The target is the GemA protein from Hyphomicrobiales: MTPKQIALIKVAKRQLGLTDDQYRALLLWAGGVESAKDLDAAGFERVMGYLTRLGFKSDWSKRTFGNRPGMASPKQVDLIRDLWRDYSGADDDAALGRWLERSYGVSSLRFLDAPAAQKAITGLRAMTRRKVARTA

The starting design is an 88-residue minibinder: SEEEDEEERKRELEHFRRQFERHLENSDFSEEDKKLLRIIFKFFFKMLELAMKQGETAQEFLNQLEEMEALSPDPELARKFIEVLRKA

The predicted pose of the binder on its target:
């Protein structure tokens, strides 16, 4: 961990108003450590991901998690495509777009915000489970 | 009303906290693990509170537990935590 990275985490703790107990819990849960200085690169990214989800805004979070703030992340987009393929049996982005428009009022994945993306992920998993149960 | 919605949210959060502690106390986990899980719960409870203020239900937030487990650097501890959460 660099001093700049440690300072960024401390700024986030102060900005979000995290208590010392909440901060310790974040380091243990997301980083597996008791002190920010002991984070590895993957741990730092996980910690910053949670801080960004809680509302922390910085140049780092804009580059890594919010290239479109409030919108679906690239990983959420990829996961939705994978789940659609599993449910529908085809890589058909046009069909996915029509489903998104009917279900969420958006014409493509690029317009889906992060909360709706999570709901779509959860919904597609349930749809696949229900489809499998019917054909079993 | 907004006041009724806030009061219901507070009741649901407090119920969830009490159920988490009850299930944790009744678990077979070591006392060291229980201490760690209580600490982790403090951060998780903050996340849940903020999610519900943004309009998520507690159930919608909990449905993401699989993804939260996959993000943990300690998968054994994460499984224990999620086990208690799912009972709550």
């Amino acid at each position: 961990m660099t001093p700049k990275q440690i300072a960024l985490i401390k700024v986030a703790k102060r900005q979000l108003g995290l208590t010392d107990d909440q901060y310790r819990a974040l380091l243990l849960w997301a980083g597996g450590v008791e002190s920010a200085k002991d984070l590895d690169a993957a741990g730092f990214e996980r910690v910053m991901g949670y801080l960004t989800r809680l509302g922390f805004k910085s140049d780092w979070s804009k580059r890594t998690f919010g290239n479109r703030p409030g919108m679906a992340s690239p990983k959420q987009v990829d996961l939705i495509r994978d789940l659609w393929r599993d449910y529908s049996g085809a890589d058909d982005d046009a069909a996915l777009g029509r489903w998104l428009e009917r279900s969420y009022g958006v014409s493509s994945l690029r317009f889906l915000d992060a909360p709706a993306a999570q709901k779509a992920i959860t919904g597609l998993r349930a749809m696949t489970r229900r489809k499998v149960a019917r054909t079993a | 009303s907004e006041e009724e919605d806030e009061e219901e949210r507070k009741r649901e959060l407090e119920h969830f906290r009490r159920q988490f502690e009850r299930h944790l106390e009744n678990s077979d986990f070591s006392e060291e693990d229980k201490k760690l899980l209580r600490i982790i719960f403090k951060f998780f409870f903050k996340m849940l509170e903020l999610a519900m203020k943004q309009g998520e239900t507690a159930q919608e937030f909990l449905n993401q537990l699989e993804e939260m487990e996959a993000l943990s650097p300690d998968p054994e501890l994460a499984r224990k935590f999620i086990e208690v959460l799912r009972k709550a």

The site on GemA is largely helical, with hydrophobic Ala25, Leu26, Trp29, Tyr50 and Leu54 alongside charged Asp21, Arg46 and Arg53. The binder meets it mainly through helix 2, helped by helices 3 and 4 and the loop between them. All structures and binding outcomes here are computed, not measured.

## Variant 1: I39Y/F61I/P73L

In the presence of I39Y/F61I/P73L, predicted binding appears unaffected. On the binder, Tyr39 keeps the contact with target Ala25 and adds Arg24, while position 61 still only grazes target Arg53. Leu73 keeps the loop against target Gly31 and Gly32 but loses Ala30. The pose shifts without a net benefit, so the starting design remains the running best.

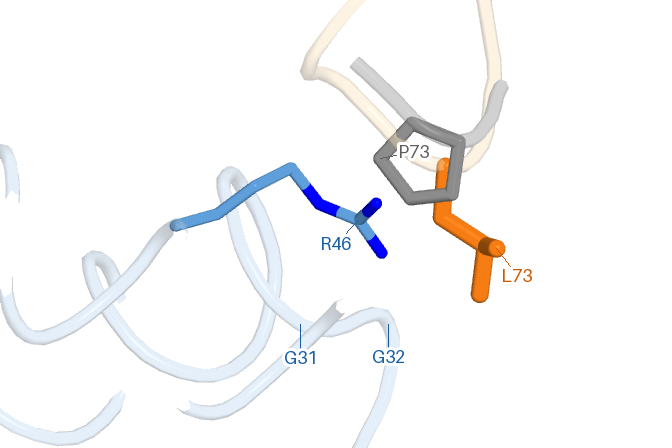
P73L beside target Gly31, Gly32 and Arg46, with the old binder overlaid on the new pose, the old side chain gray, the new one orange and target residues blue. Here and below, any dashes link polar atoms that lie close in one sampled model; the text follows the consensus of the predictions, so the two can differ.

## Variant 2: Q64Y

Q64Y is predicted to be neutral for binding. In binder helix 3, glutamine's hydrogen bond to target Arg53 gives way to tyrosine packing against the same residue, and the pose moves. This looks like an even trade, and it is not kept.

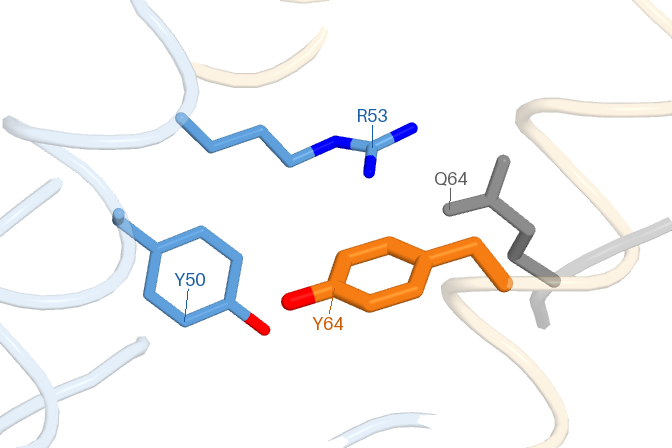
Q64Y beside target Tyr50 and Arg53.

## Variant 3: E67D/P75K

Basically, E67D/P75K leaves predicted binding where it is. The shorter Asp67 loses the binder's salt bridge to target Arg125, and position 75 in helix 4 has no lasting contact either way. The bridge may be dispensable, or offset as the binder resettles and its Ser72 engages target Trp29. Neither replacement is kept.

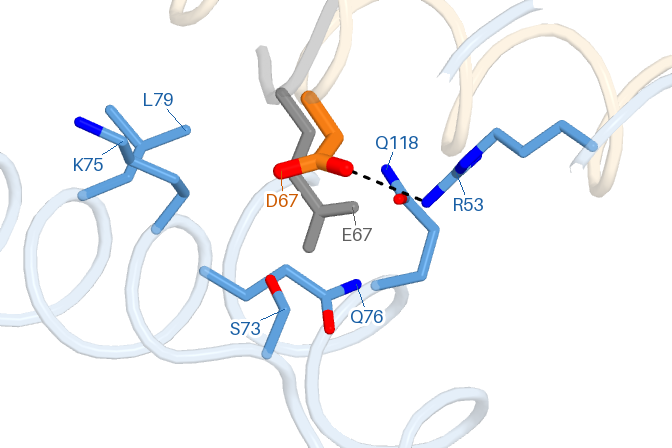
E67D with target residues including Arg53, Lys75 and Gln76.

## Variant 4: E60A/N63L/E66K

Relative to the running best, E60A/N63L/E66K gives an equivalent predicted binder. The pose changes, but these helix 3 positions make no stable contact with GemA before or after, which may explain the indifference. The starting design stays.

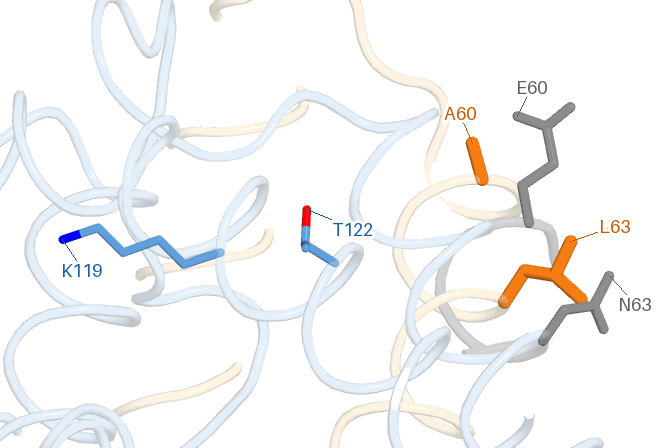
E60A/N63L with target Lys119 and Thr122.

## Variant 5: I40W

One would expect the I40W variant to bind about as tightly as the running best. Ile40 in binder helix 2 already rests against target Trp29, and the larger tryptophan reaches Leu28 as well. The extra bulk seems tolerated without being useful, and it is not adopted.

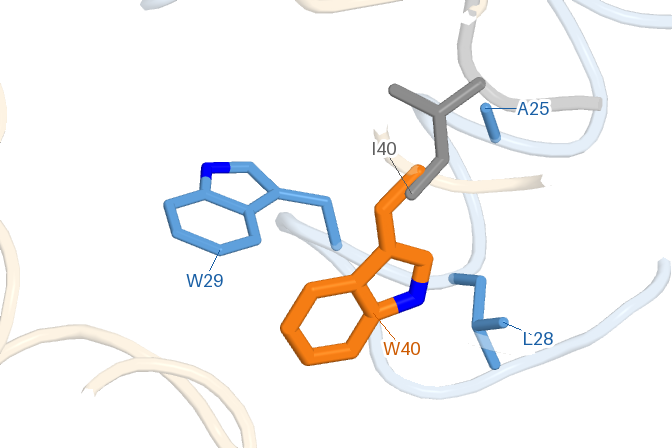
I40W beside target Ala25, Leu28 and Trp29.

## Variant 6: F44I/L71E

With F44I/L71E, predicted binding appears enhanced. In binder helix 2, Phe44 has no consistent target contact, whereas the branched Ile44 settles against target Trp29. In helix 3, the backbone hydrogen bond from Leu71 to target Arg46 disappears, and Glu71 only brushes that arginine. Better packing around the tryptophan is a plausible cause, as is a negative charge near the arginine, but neither replacement is tried alone. Both enter the running best.

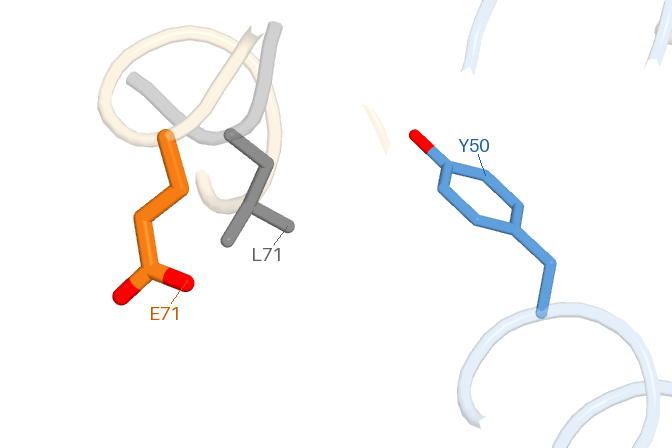
L71E with target Tyr50.

## Variant 7: P73K

P73K is predicted to be unfavorable for binding. The binder's loop proline lies against target Ala30, Gly31, Gly32 and Arg46. Lysine keeps the glycine contacts and forms a salt bridge with target Asp40, but brings a positive charge close to Arg46. Since leucine is tolerated here in variant 1, repulsion may matter more than losing proline itself. Pro73 stays.

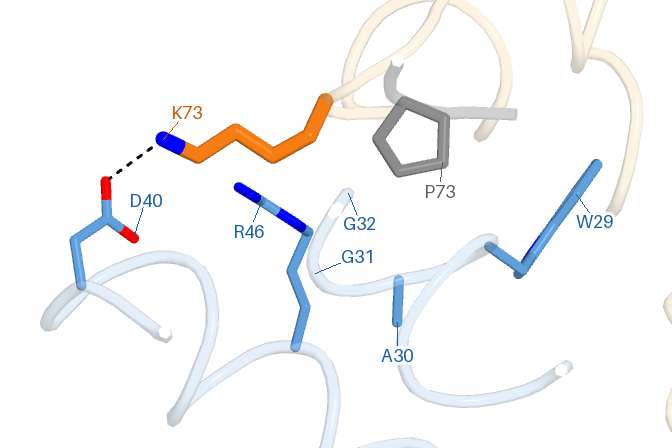
P73K with target Trp29 through Gly32, Asp40 and Arg46.

## Variant 8: Q64E/E69A/A70K

Basically, Q64E/E69A/A70K pushes predicted binding sharply upward. All sit in binder helix 3. Gln64 only skims target Arg53 in the running best, but Glu64 lies against it and forms a salt bridge. Ala69 nestles against target Trp29, where Glu69 has no lasting contact, and position 70 stays unengaged. Binder Glu67 also picks up target Pro69.

An acid facing arginine and a small nonpolar group facing tryptophan both make chemical sense, though the credit cannot be divided. This becomes the running best.

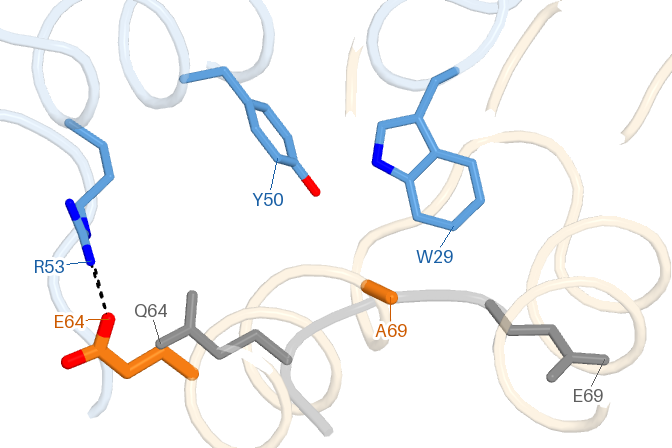
Q64E/E69A beside target Trp29, Tyr50 and Arg53.

## Variant 9: S72Q

Relative to the running best, S72Q makes a poorer predicted binder. Ser72 in the binder's loop hardly meets target Trp29. Glutamine presses against it and hydrogen bonds to its backbone and to target Tyr50. Elsewhere, however, binder Phe43, Glu67 and Pro73 lose target Gln22, Pro69 and Ala30, respectively. Accommodating the longer side chain may cost more than it earns, and Ser72 stays.

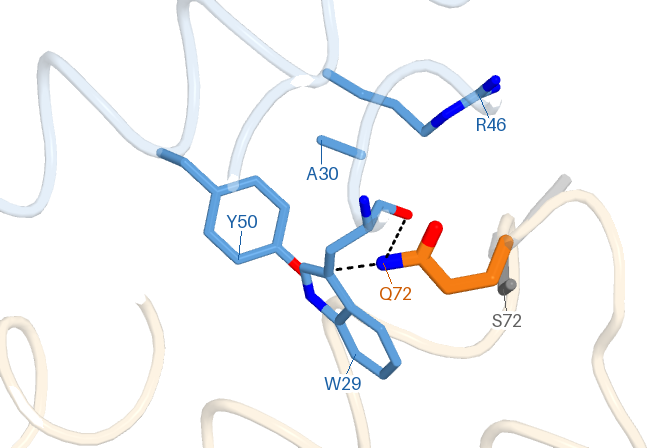
S72Q among target Trp29, Ala30, Arg46 and Tyr50.

## Variant 10: E56M/S72Q

One would expect E56M/S72Q to bind far more weakly than the running best. Glu56, in a binder loop, forms a salt bridge with target Arg53, while uncharged methionine merely grazes target Gln118. Gln72 again engages target Trp29, but the pose shifts and binder Pro73 loses target Gly31. The drop exceeds that of S72Q alone, suggesting that the missing bridge adds its own cost. The pair is discarded.

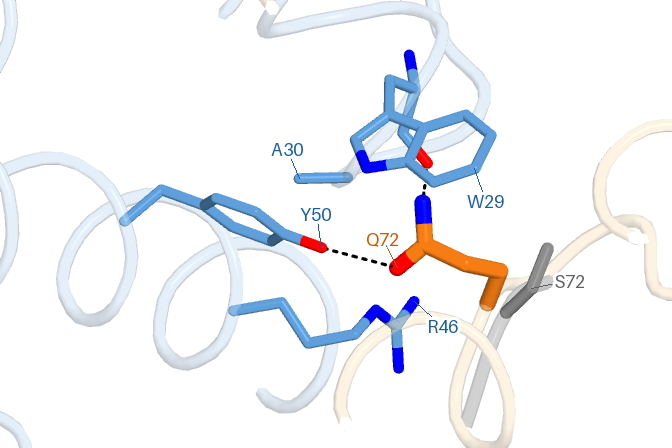
S72Q in this variant, with target Trp29, Ala30, Arg46 and Tyr50.

## Variant 11: K42L/E56M/N63D

In the presence of K42L/E56M/N63D, predicted binding appears diminished. Leu42 in binder helix 2 still touches target Asp21 but cannot make lysine's salt bridge. Met56 again gives up the bridge to target Arg53, and position 63 remains unengaged. Lost charge pairing is the likely cause, and none of the replacements is kept.

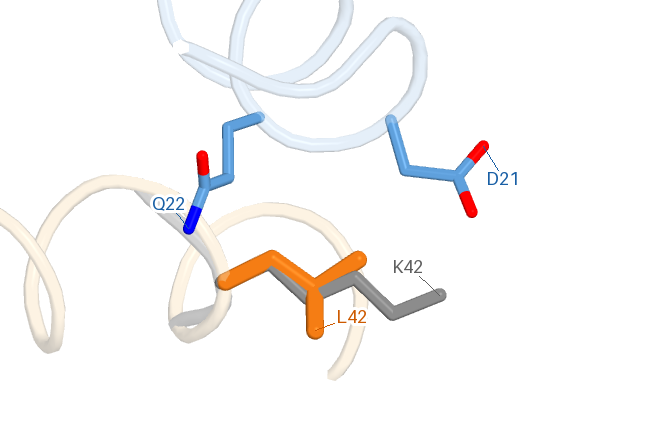
K42L beside target Asp21 and Gln22.

## Variant 12: D5R/E83K

D5R/E83K is neutral for computed binding. These charge reversals in binder helices 1 and 4 have no steady partner on GemA before or after, which probably explains why they matter so little. The running best is unchanged.

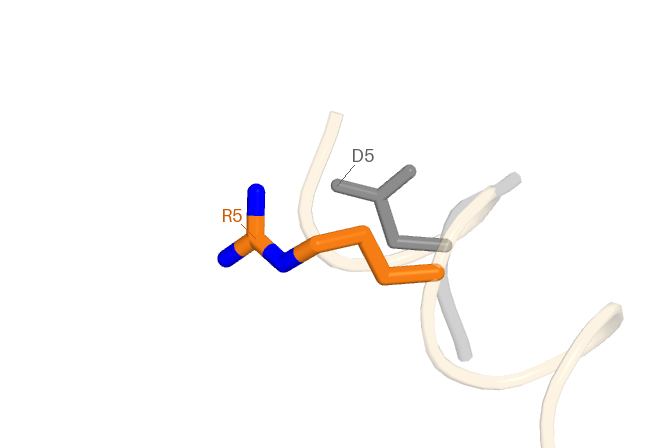
D5R, with no target residue near enough to draw.

## Variant 13: E56M

Basically, E56M pushes predicted binding downward. The loop's salt bridge to target Arg53 disappears, and methionine finds no lasting contact instead. Binder Met68 gains packing against that arginine, apparently too little to compensate. This isolates the value of Glu56, which stays.

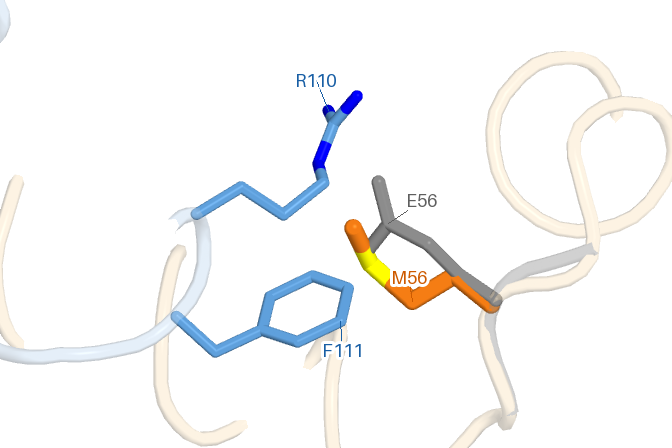
E56M with target Arg110 and Phe111.

## Variant 14: I39Q/E56M/S72Q

Relative to the running best, I39Q/E56M/S72Q makes a much poorer predicted binder. Ile39 in helix 2 sits against target Ala25, whereas polar glutamine only brushes Ala25 and Arg24. Met56 again forfeits the salt bridge, and Gln72 engages target Trp29 while binder Pro73 loses target Gly31 and Gly32. E56M/S72Q already gives a large drop, so the role of I39Q is unclear. Nothing is carried forward.

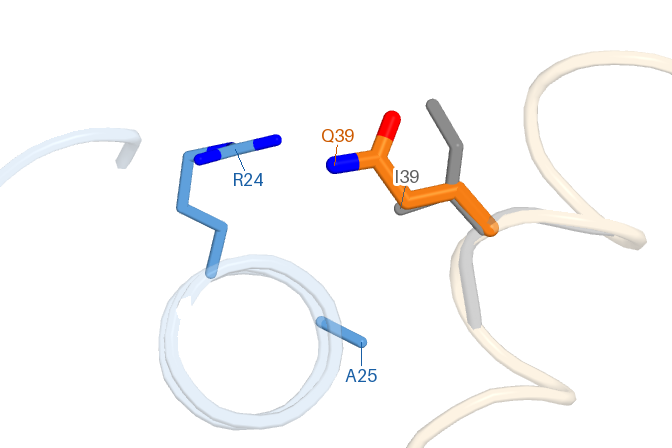
I39Q beside target Arg24 and Ala25.

## Variant 15: M47L

One would expect the M47L variant to bind more weakly than the running best. Met47 in binder helix 2 rests on target Tyr50 and Leu54, and leucine touches Arg53 too. But the pose shifts: binder Phe43 loses target Gln22 and Ala25, and binder Lys46 also loses Gln22. Branched leucine may fit less easily than flexible methionine, which is retained.

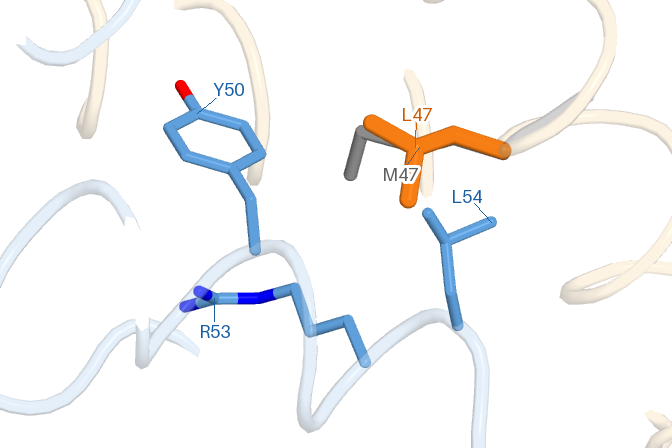
M47L beside target Tyr50, Arg53 and Leu54.

## Variant 16: K42E

With K42E, modelled binding appears diminished. Binder Lys42 lies against target Asp21 and pairs with its charge, while glutamate abandons it and only skims target Gln22. An acid is presumably a poor partner for another acid, and Lys42 stays.

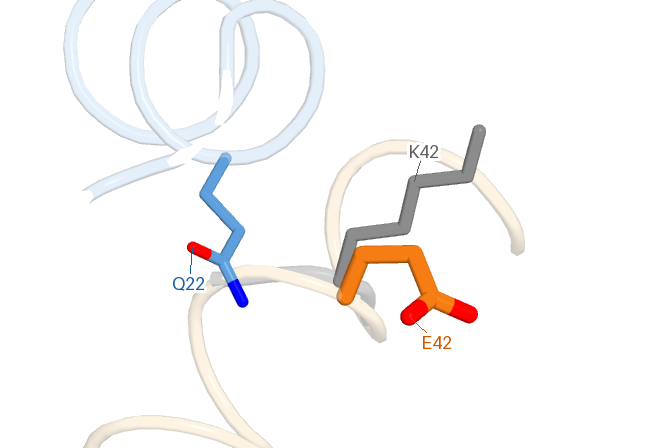
K42E with target Gln22.

## Variant 17: L50T

L50T is predicted to be favorable for binding. The smaller threonine in binder helix 2 preserves leucine's contact with target Leu54. Nearby, target Arg53 gains packing from binder Met47 and a hydrogen bond from binder Gln54, although binder Lys46 and Glu67 let go of target Gln22 and Pro69. The benefit may be indirect, with less bulk letting the helix settle around the arginine. L50T joins the running best.

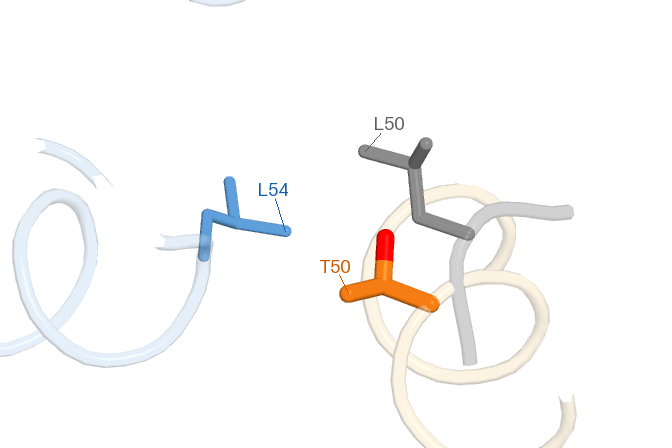
L50T beside target Leu54.

## What GemA wants from a binder

The best design overall carries F44I/L50T/Q64E/E69A/A70K/L71E and is predicted to bind far better than the start, with a confidently modelled interface.

Its sequence is: SEEEDEEERKRELEHFRRQFERHLENSDFSEEDKKLLRIIFKFIFKMLETAMKQGETAQEFLNELEEMAKESPDPELARKFIEVLRKA

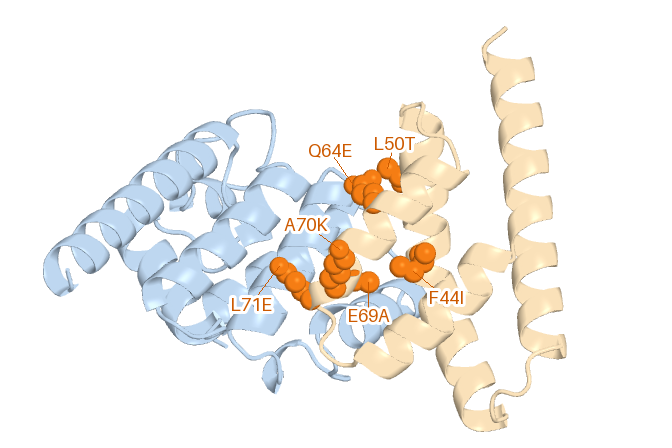
The final complex, with the target pale blue, the binder pale orange and side chains that differ from the start as orange spheres.

The predictions favor nonpolar side chains around target Trp29, supplied by binder Ile40, Ile44, Ala69, Ala78 and Phe81. Along helix 2, hydrophobic Ile39, aromatic Phe43 and flexible Met47 cover the target patch of Ala25, Leu26, Tyr50 and Leu54, with the smaller threonine preferred to leucine at binder position 50.

They also favor complementary charges. Target Arg53 is best met by acids at binder positions 56 and 64, supported by a hydrogen bond from Gln54, and target Asp21 by a positive side chain at binder position 42.

The predictions argue against removing the charge of binder Glu56, reversing that of Lys42, or putting lysine at position 73 near target Arg46. They also disfavor glutamine at binder position 72 and leucine at 47, each of which gains contacts locally while others are lost across the interface.